Student: How does an antibody grip a surface where acidic and basic side chains crowd around a few aromatic ones? That is the problem posed by this OB-fold nucleic acid binding protein (tRNA/helicase-type) from Aminobacterium.

The target sequence is: MIENTVKISGRLHFIEGVQEQISRMGKYVAFSVRQDTPWEDGSIRHDFLLMRAFDSDIKEWLRDKEEGTPVRIEGKIRSSAGSGEMYVQVEKIEKITIC

The starting Fv is: VH: EVQLQESGPSLVKPSQTLSLTCSVTGDSITSDRWSWIRKFPGNKLEYMGYISFDGDTDYHPSLKSRISITRDTSKNQHYLQLSSVTTEDTATYYCANGNGAYWGEGTLVTVSA VL: DIVLTQSPATLSVTPGDSVSLSCRASQSIQDALHWYQQKSHESPRLLIKYAKRLESGIPSRFSGSGSGTDFTLSINSVETEDFGMYFCQQGYQGLRTFGGGTKLEIK

In silico complex, binder last:
Amino acid sequence: MIENTVKISGRLHFIEGVQEQISRMGKYVAFSVRQDTPWEDGSIRHDFLLMRAFDSDIKEWLRDKEEGTPVRIEGKIRSSAGSGEMYVQVEKIEKITIC
Amino acid sequence: EVQLQESGPSLVKPSQTLSLTCSVTGDSITSDRWSWIRKFPGNKLEYMGYISFDGDTDYHPSLKSRISITRDTSKNQHYLQLSSVTTEDTATYYCANGNGAYWGEGTLVTVSA
Amino acid sequence: DIVLTQSPATLSVTPGDSVSLSCRASQSIQDALHWYQQKSHESPRLLIKYAKRLESGIPSRFSGSGSGTDFTLSINSVETEDFGMYFCQQGYQGLRTFGGGTKLEIK
Repeated sequence: MIENTVKISGRLHFIEGVQEQISRMGKYVAFSVRQDTPWEDGSIRHDFLLMRAFDSDIKEWLRDKEEGTPVRIEGKIRSSAGSGEMYVQVEKIEKITIC
Repeated sequence: EVQLQESGPSLVKPSQTLSLTCSVTGDSITSDRWSWIRKFPGNKLEYMGYISFDGDTDYHPSLKSRISITRDTSKNQHYLQLSSVTTEDTATYYCANGNGAYWGEGTLVTVSA
Repeated sequence: DIVLTQSPATLSVTPGDSVSLSCRASQSIQDALHWYQQKSHESPRLLIKYAKRLESGIPSRFSGSGSGTDFTLSINSVETEDFGMYFCQQGYQGLRTFGGGTKLEIK
């Protein structure tokens, strides 16, 4: 059994809105999840984790969500067939409250 | 324009396997997830399960032991198999895309001795 | 499992009346509640996605409201073509479930 599961939380960051893109594997919406991590010197590290949503329910869910919406995502790590760029294939997404 | 059509036998005997085909035109089945839903006599809908764009499946817990959803991407079809049927499996069976915008016409399957 | 309870089971109205149909979830589903109409001998027709988003081609007399556990489908001035079954469906995470339905019938 191959294990490939990620759980990620952060804030929605839209690259080019919720436009569908086409790949050989299917149609998807590309976006990212932004994570801000404070460093010891008071500066903030920003990570932008790449996401792809192929399921129509998830794409529909995203259409009216605002930039910065806090979310929790479950999915799998994948690589793009052409470039090898890594992304999370989103399987579950929900809005959360960040304390 | 996406269109879905169910096909298969309308009569199945108890203990046999119900087998249905959903034929999809107007889009590739690798572009979405695809669902099977059934409507019982009495107007109750049950979501049976789906097959994702990459072939992964998820099934209703009450059906897990006897349901299988598969696909053939070269024919742009996905399939429902439900084993060990009883008269309680008599229903109209529908296929639909993931967000529910497109449904097939439905096919009535009667399970009767 | 997330159980959706629709009420009333049957709603008898005269064309021109305005009506509200209720769907209650057994746990929070945020806004992941969808509404379907099914007329006799037809496939289900998606009306509203995500509680409030009216699907393309659906008349503006239909509207949805609610979030969390309590959701409402409203029909302003029912027309004769609106009679039939109405189902809610939750699509919160993976497992989908339907409500038991409300029959909208002519009085």

Tutor: Every structure and outcome here is computed, not measured. Numbering runs sequentially along each chain. Binder residues are marked heavy or light, and unmarked residues are the target's. The reference is the best design so far.

Student: What about heavy D27L, heavy S31D and light R96N? Heavy D27 pairs with K27, heavy S31 grazes that loop, and light R96 pairs with D57.

Tutor: The variant ranks worse and has no reliable pose. Removing two salt bridges is a plausible cause.

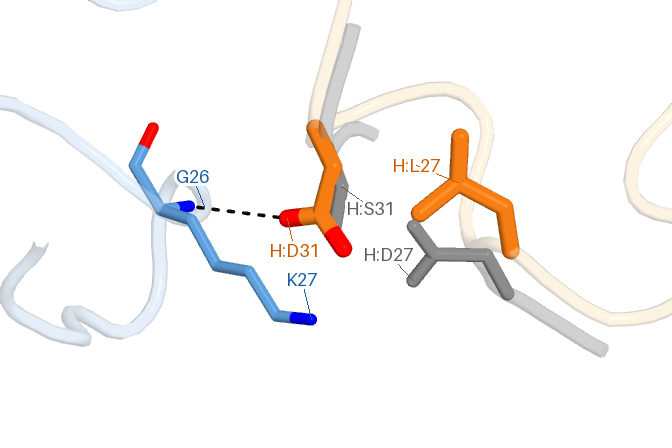
Heavy S31D and D27L beside target G26 and K27, with old side chains gray, new ones orange and target residues blue. Only one of the repeated predictions is pictured each time, with dashes for its possible hydrogen bonds; the text follows the consensus of the predictions, so the two can differ.

Student: And heavy F53H with light A32M? The phenylalanine rests on F54 and Q89, while the alanine has no steady contact.

Tutor: This is predicted to bind better and becomes the reference. The histidine keeps the packing and hydrogen-bonds to Q89, while the methionine reaches W61 and E94. Either could explain the gain.

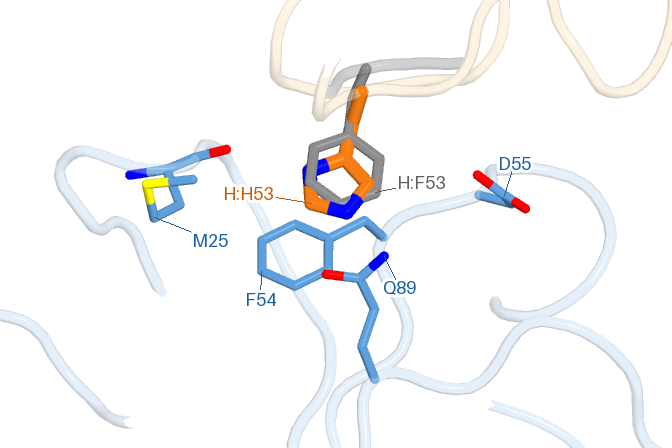
Heavy F53H near target F54 and Q89.

Student: What of heavy D54T, light Q30D and light E55I? Heavy D54 engages K76, R78 and Q89, light Q30 bonds to the K95 backbone, and light E55 has no lasting partner.

Tutor: Together they are predicted to impair binding. The threonine lies against M25, light D30 only brushes K95, and the isoleucine stays unengaged. The lost polar bonds probably matter.

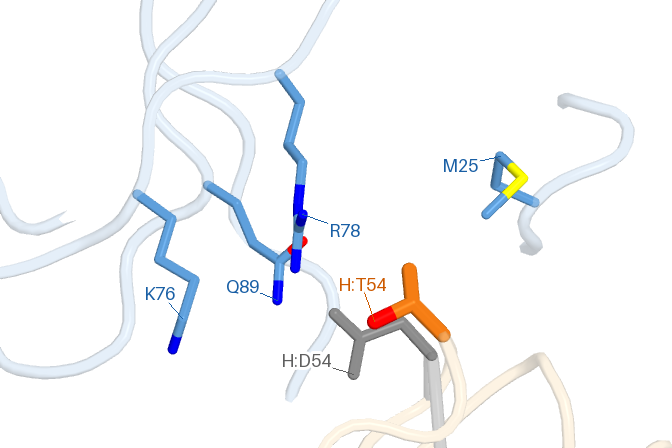
Heavy D54T with target M25, K76, R78 and Q89.

Student: Heavy S31 now touches K27 and bonds to its backbone. How does heavy S31E fare?

Tutor: It ranks worse. Glutamate packs against G26 and K27, but the backbone bond goes, as does heavy D27's salt bridge. It may be too long here.

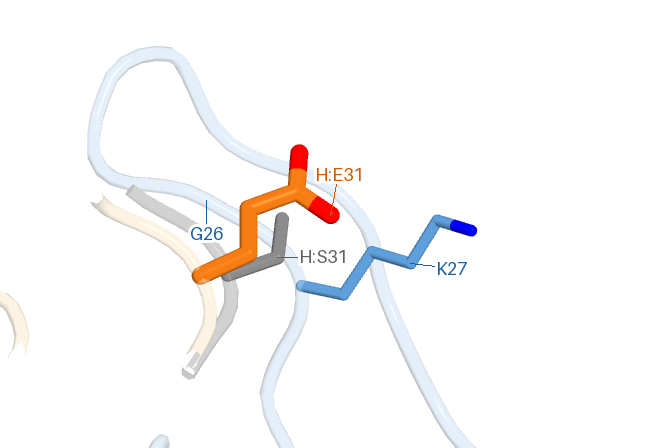
Heavy S31E beside target G26 and K27.

Student: And heavy R33Y, where the arginine forms a salt bridge with D55?

Tutor: It is predicted to improve binding and is kept. Tyrosine lies against F54, D55 and E91 and hydrogen-bonds to Q89 and E91. A ring with a polar tip seems to suit this mixed patch better than a charge.

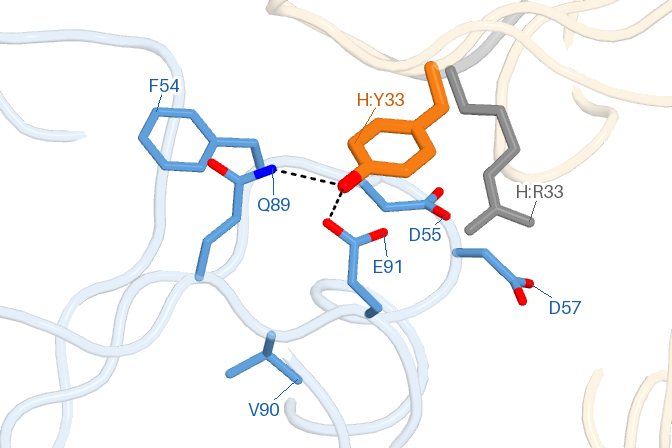
Heavy R33Y among target F54, D55, Q89 and E91.

Student: What about light G91H and G94Q? The first glycine has no steady contact, and the second skims K92.

Tutor: The pair ranks better and joins the reference. The histidine hydrogen-bonds to D57, as light H34 now does, and the glutamine to E91. Light K49 switches from D57 to E60. Supplying donors to these carboxylates probably helps.

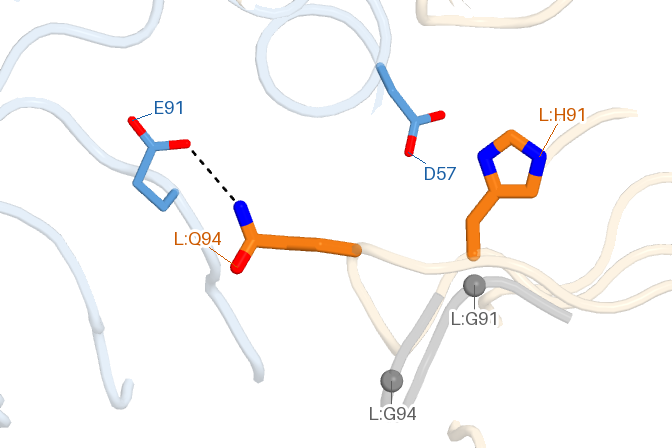
Light G91H and G94Q near target D57 and E91, with the old binder laid onto the new pose.

Student: And heavy S31D with light I29V? The serine rests on K27, and the isoleucine has no regular target partner.

Tutor: This is expected to be a weaker binder. The aspartate gains a salt bridge and backbone bond to K27, but light H34 loses D57, perhaps because the valine shifts its loop.

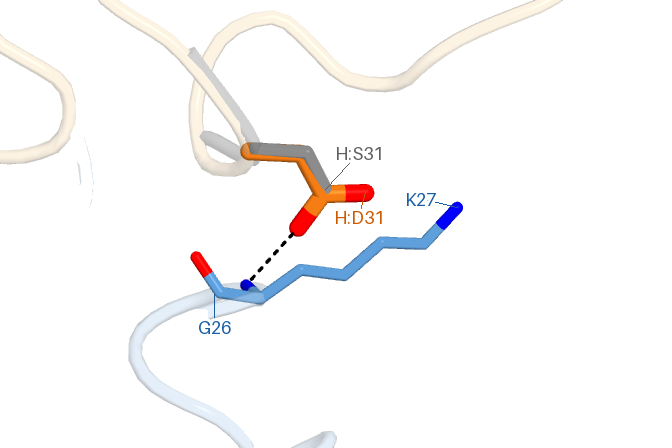
Heavy S31D beside target G26 and K27.

Student: What does heavy S31D do alone at that K27 contact?

Tutor: It is predicted to be harmless, ranking about level, and the reference stays. The same new bonds form, possibly offset by the cost of stripping water from the charges. This points to light I29V as the previous variant's liability.

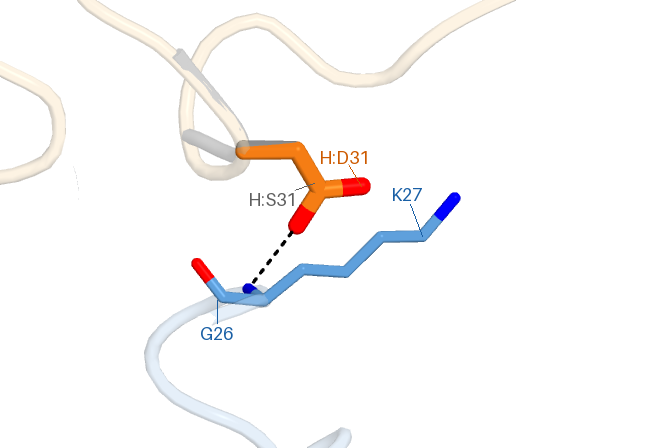
Heavy S31D with target G26 and K27.

Student: And heavy S31P, replacing that same serine against K27?

Tutor: It is predicted to bind far worse, with no dependable pose. Proline may force an unsuitable backbone shape on the loop.

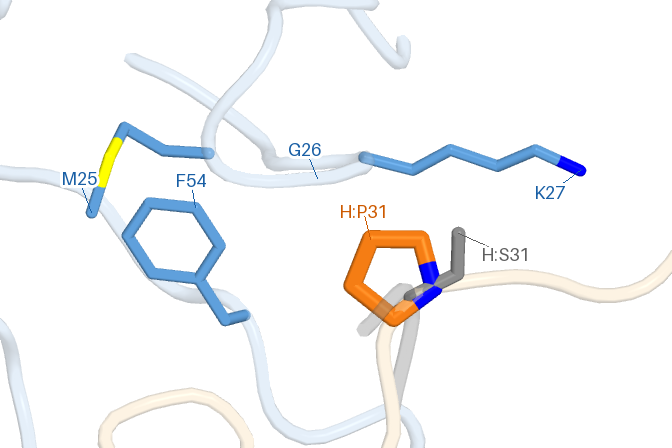
Heavy S31P laid onto the earlier pose, near target G26, K27 and F54.

Student: Heavy N97 sits lightly against S56. What about heavy N97Y?

Tutor: It ranks far worse. The ring hardly meets S56, and heavy Y33 loses its hold on F54 and E91, suggesting that the bulk disturbs neighbouring contacts.

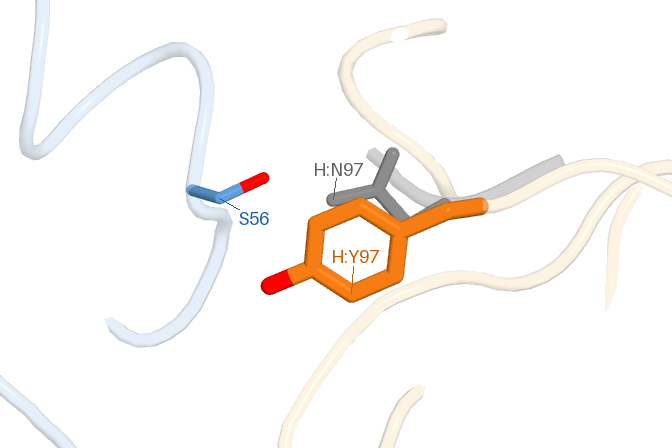
Heavy N97Y near target S56.

Student: How about light Q30Y and K49H? The glutamine bonds to the K95 backbone, and the framework lysine pairs with E60.

Tutor: They are predicted to be very harmful. No trustworthy pose emerges, so blaming either lost contact is conjecture.

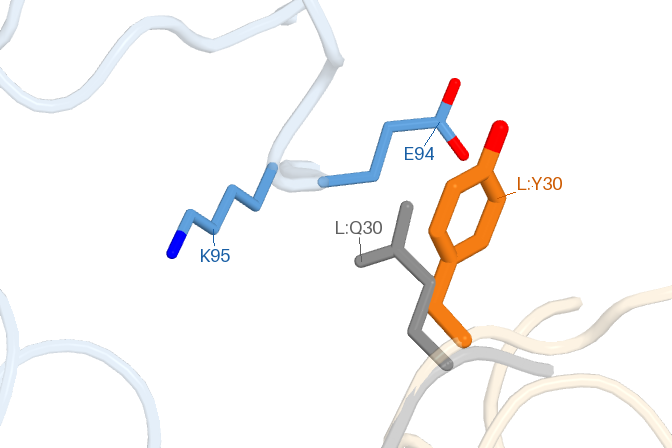
Light Q30Y beside target E94 and K95.

Student: And light K49D with light H91D, where the old residues engage E60 and D57 respectively?

Tutor: That is expected to be a much weaker binder. Its placement is uncertain, but acids facing acids would likely repel.

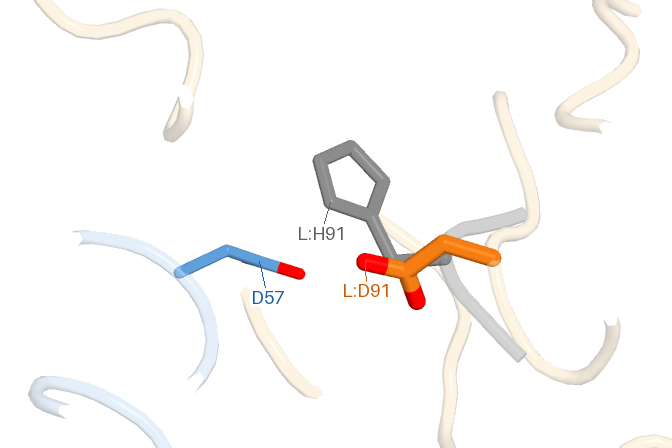
Light H91D laid onto the earlier pose, near target D57.

Student: What about heavy S31D with light Y50D and L95I? The serine touches K27, the tyrosine bonds to D57 and covers E60 and W61, and the leucine has no steady contact.

Tutor: The variant ranks better, and all three carry forward. Heavy D31 bonds to K27 again, light D50 retains only W61, and light I95 stays unengaged. Light D31 gains bonds to W61 and K65. Since heavy S31D alone is neutral, the light mutations probably contribute, though their shares are unknown.

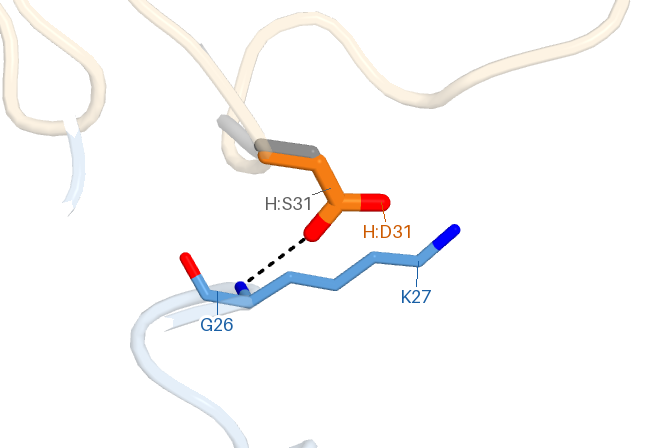
Heavy S31D next to target G26 and K27.

Student: And light E55D with light Y92F? The glutamate lacks a stable partner, while the tyrosine lies on K92 and E94 and hydrogen-bonds to the latter.

Tutor: They rank about the same, so the reference stands. The aspartate finds no partner and the phenylalanine still meets E94, so the hydroxyl seems dispensable.

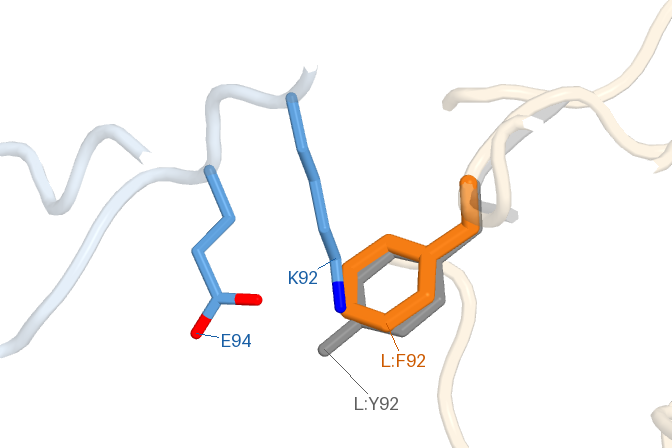
Light Y92F beside target K92 and E94.

Student: What of heavy D32R, heavy H53K and light R53Q? The aspartate bonds to S56, the histidine rests on F54 and Q89, and light R53 pairs with E60 and D64.

Tutor: They are predicted to impair binding severely, leaving no credible pose. Altering charge at three contact points may remove too much support.

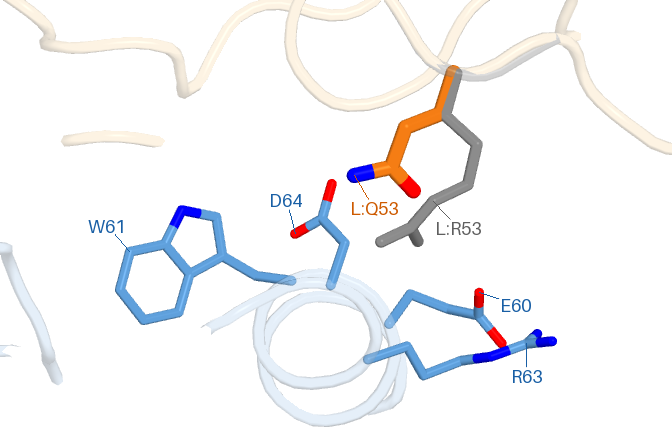
Light R53Q laid onto the earlier pose, near target E60, R63 and D64.

Student: And light H91V with light Y92L? The histidine now touches D57 and W61, and the tyrosine K92 and E94.

Tutor: The pair is predicted to bind worse. Valine scarcely reaches D57, while leucine keeps the packing without the hydrogen bond. Losing either ring could be responsible.

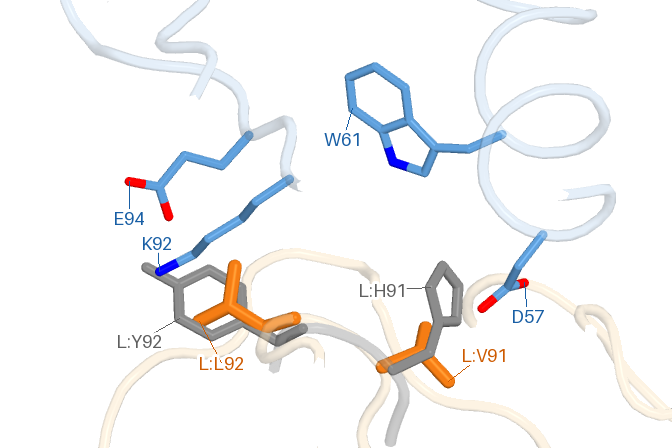
Light H91V and Y92L with target D57, W61, K92 and E94.

Student: What about heavy Y33W and H53R? Both old residues contact F54 and Q89, and the tyrosine also holds D55 and E91.

Tutor: The variant ranks far worse and cannot be placed reliably. Two larger side chains may overcrowd this patch.

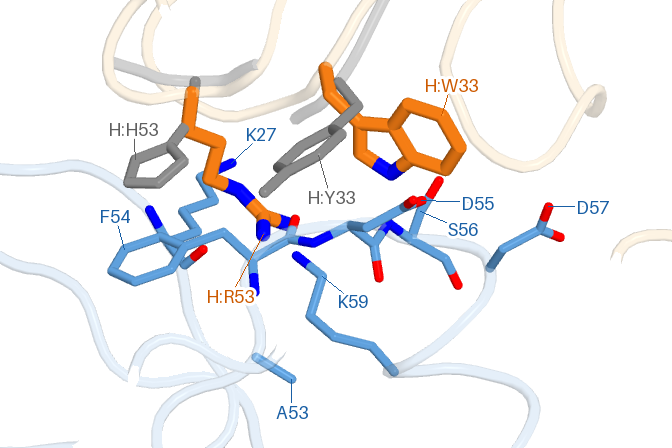
Heavy Y33W and H53R laid onto the earlier pose, near target F54 and D55.

Student: And heavy N99Y? The asparagine touches S56 and D57, and its backbone bonds to S56.

Tutor: It is predicted to be harmless, without real gain, and is not kept. Tyrosine preserves those contacts and adds E60. The tolerance may arise because the bond comes from the backbone.

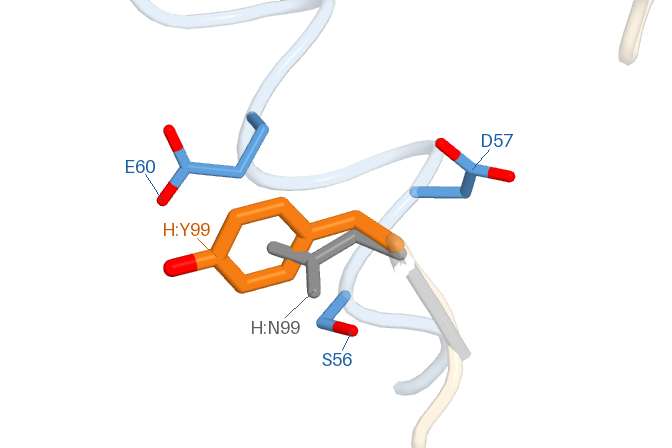
Heavy N99Y near target S56, D57 and E60.

Student: Which design is best overall?

Tutor: The one carrying heavy S31D, R33Y and F53H with light A32M, Y50D, G91H, G94Q and L95I. It ranks far better than the start, with a confidently modelled interface.

Its sequence is: VH: EVQLQESGPSLVKPSQTLSLTCSVTGDSITDDYWSWIRKFPGNKLEYMGYISHDGDTDYHPSLKSRISITRDTSKNQHYLQLSSVTTEDTATYYCANGNGAYWGEGTLVTVSA VL: DIVLTQSPATLSVTPGDSVSLSCRASQSIQDMLHWYQQKSHESPRLLIKDAKRLESGIPSRFSGSGSGTDFTLSINSVETEDFGMYFCQQHYQQIRTFGGGTKLEIK

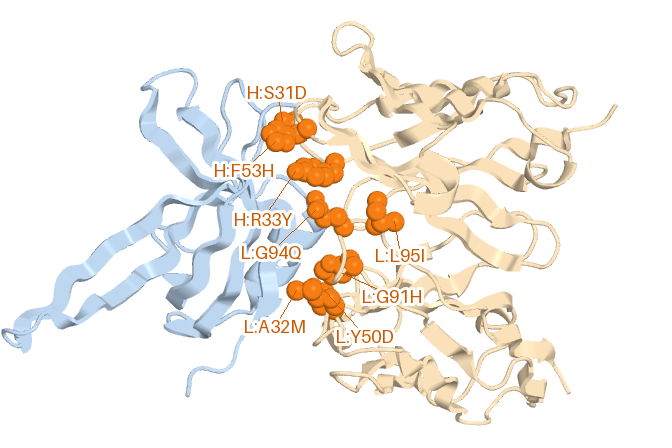
The whole complex, with the target pale blue, the binder pale orange and side chains changed from the start as orange spheres.

Student: So what does this target want from a binder?

Tutor: The predictions favor tyrosine at heavy 33, the only gain traced to a single mutation, with histidine at heavy 53 sharing the F54 and Q89 patch. They favor hydrogen-bond donors at light 91 and 94 facing D57 and E91, and methionine at light 32 against W61, though that evidence comes from combined mutations.

Around these, they favor complementary charges: acids at heavy 27, 54 and 56 for K27, R78 and K76, and bases at light 49, 53 and 96 for the acidic stretch from D55 to D64. Heavy D32 and light Q30 add bonds to the target's backbone.

They disfavor proline or glutamate at heavy 31, tyrosine at heavy 97, enlarging heavy 33 and 53 together, and acids at both light 49 and 91. An extra contact alone, even a salt bridge, need not improve predicted binding.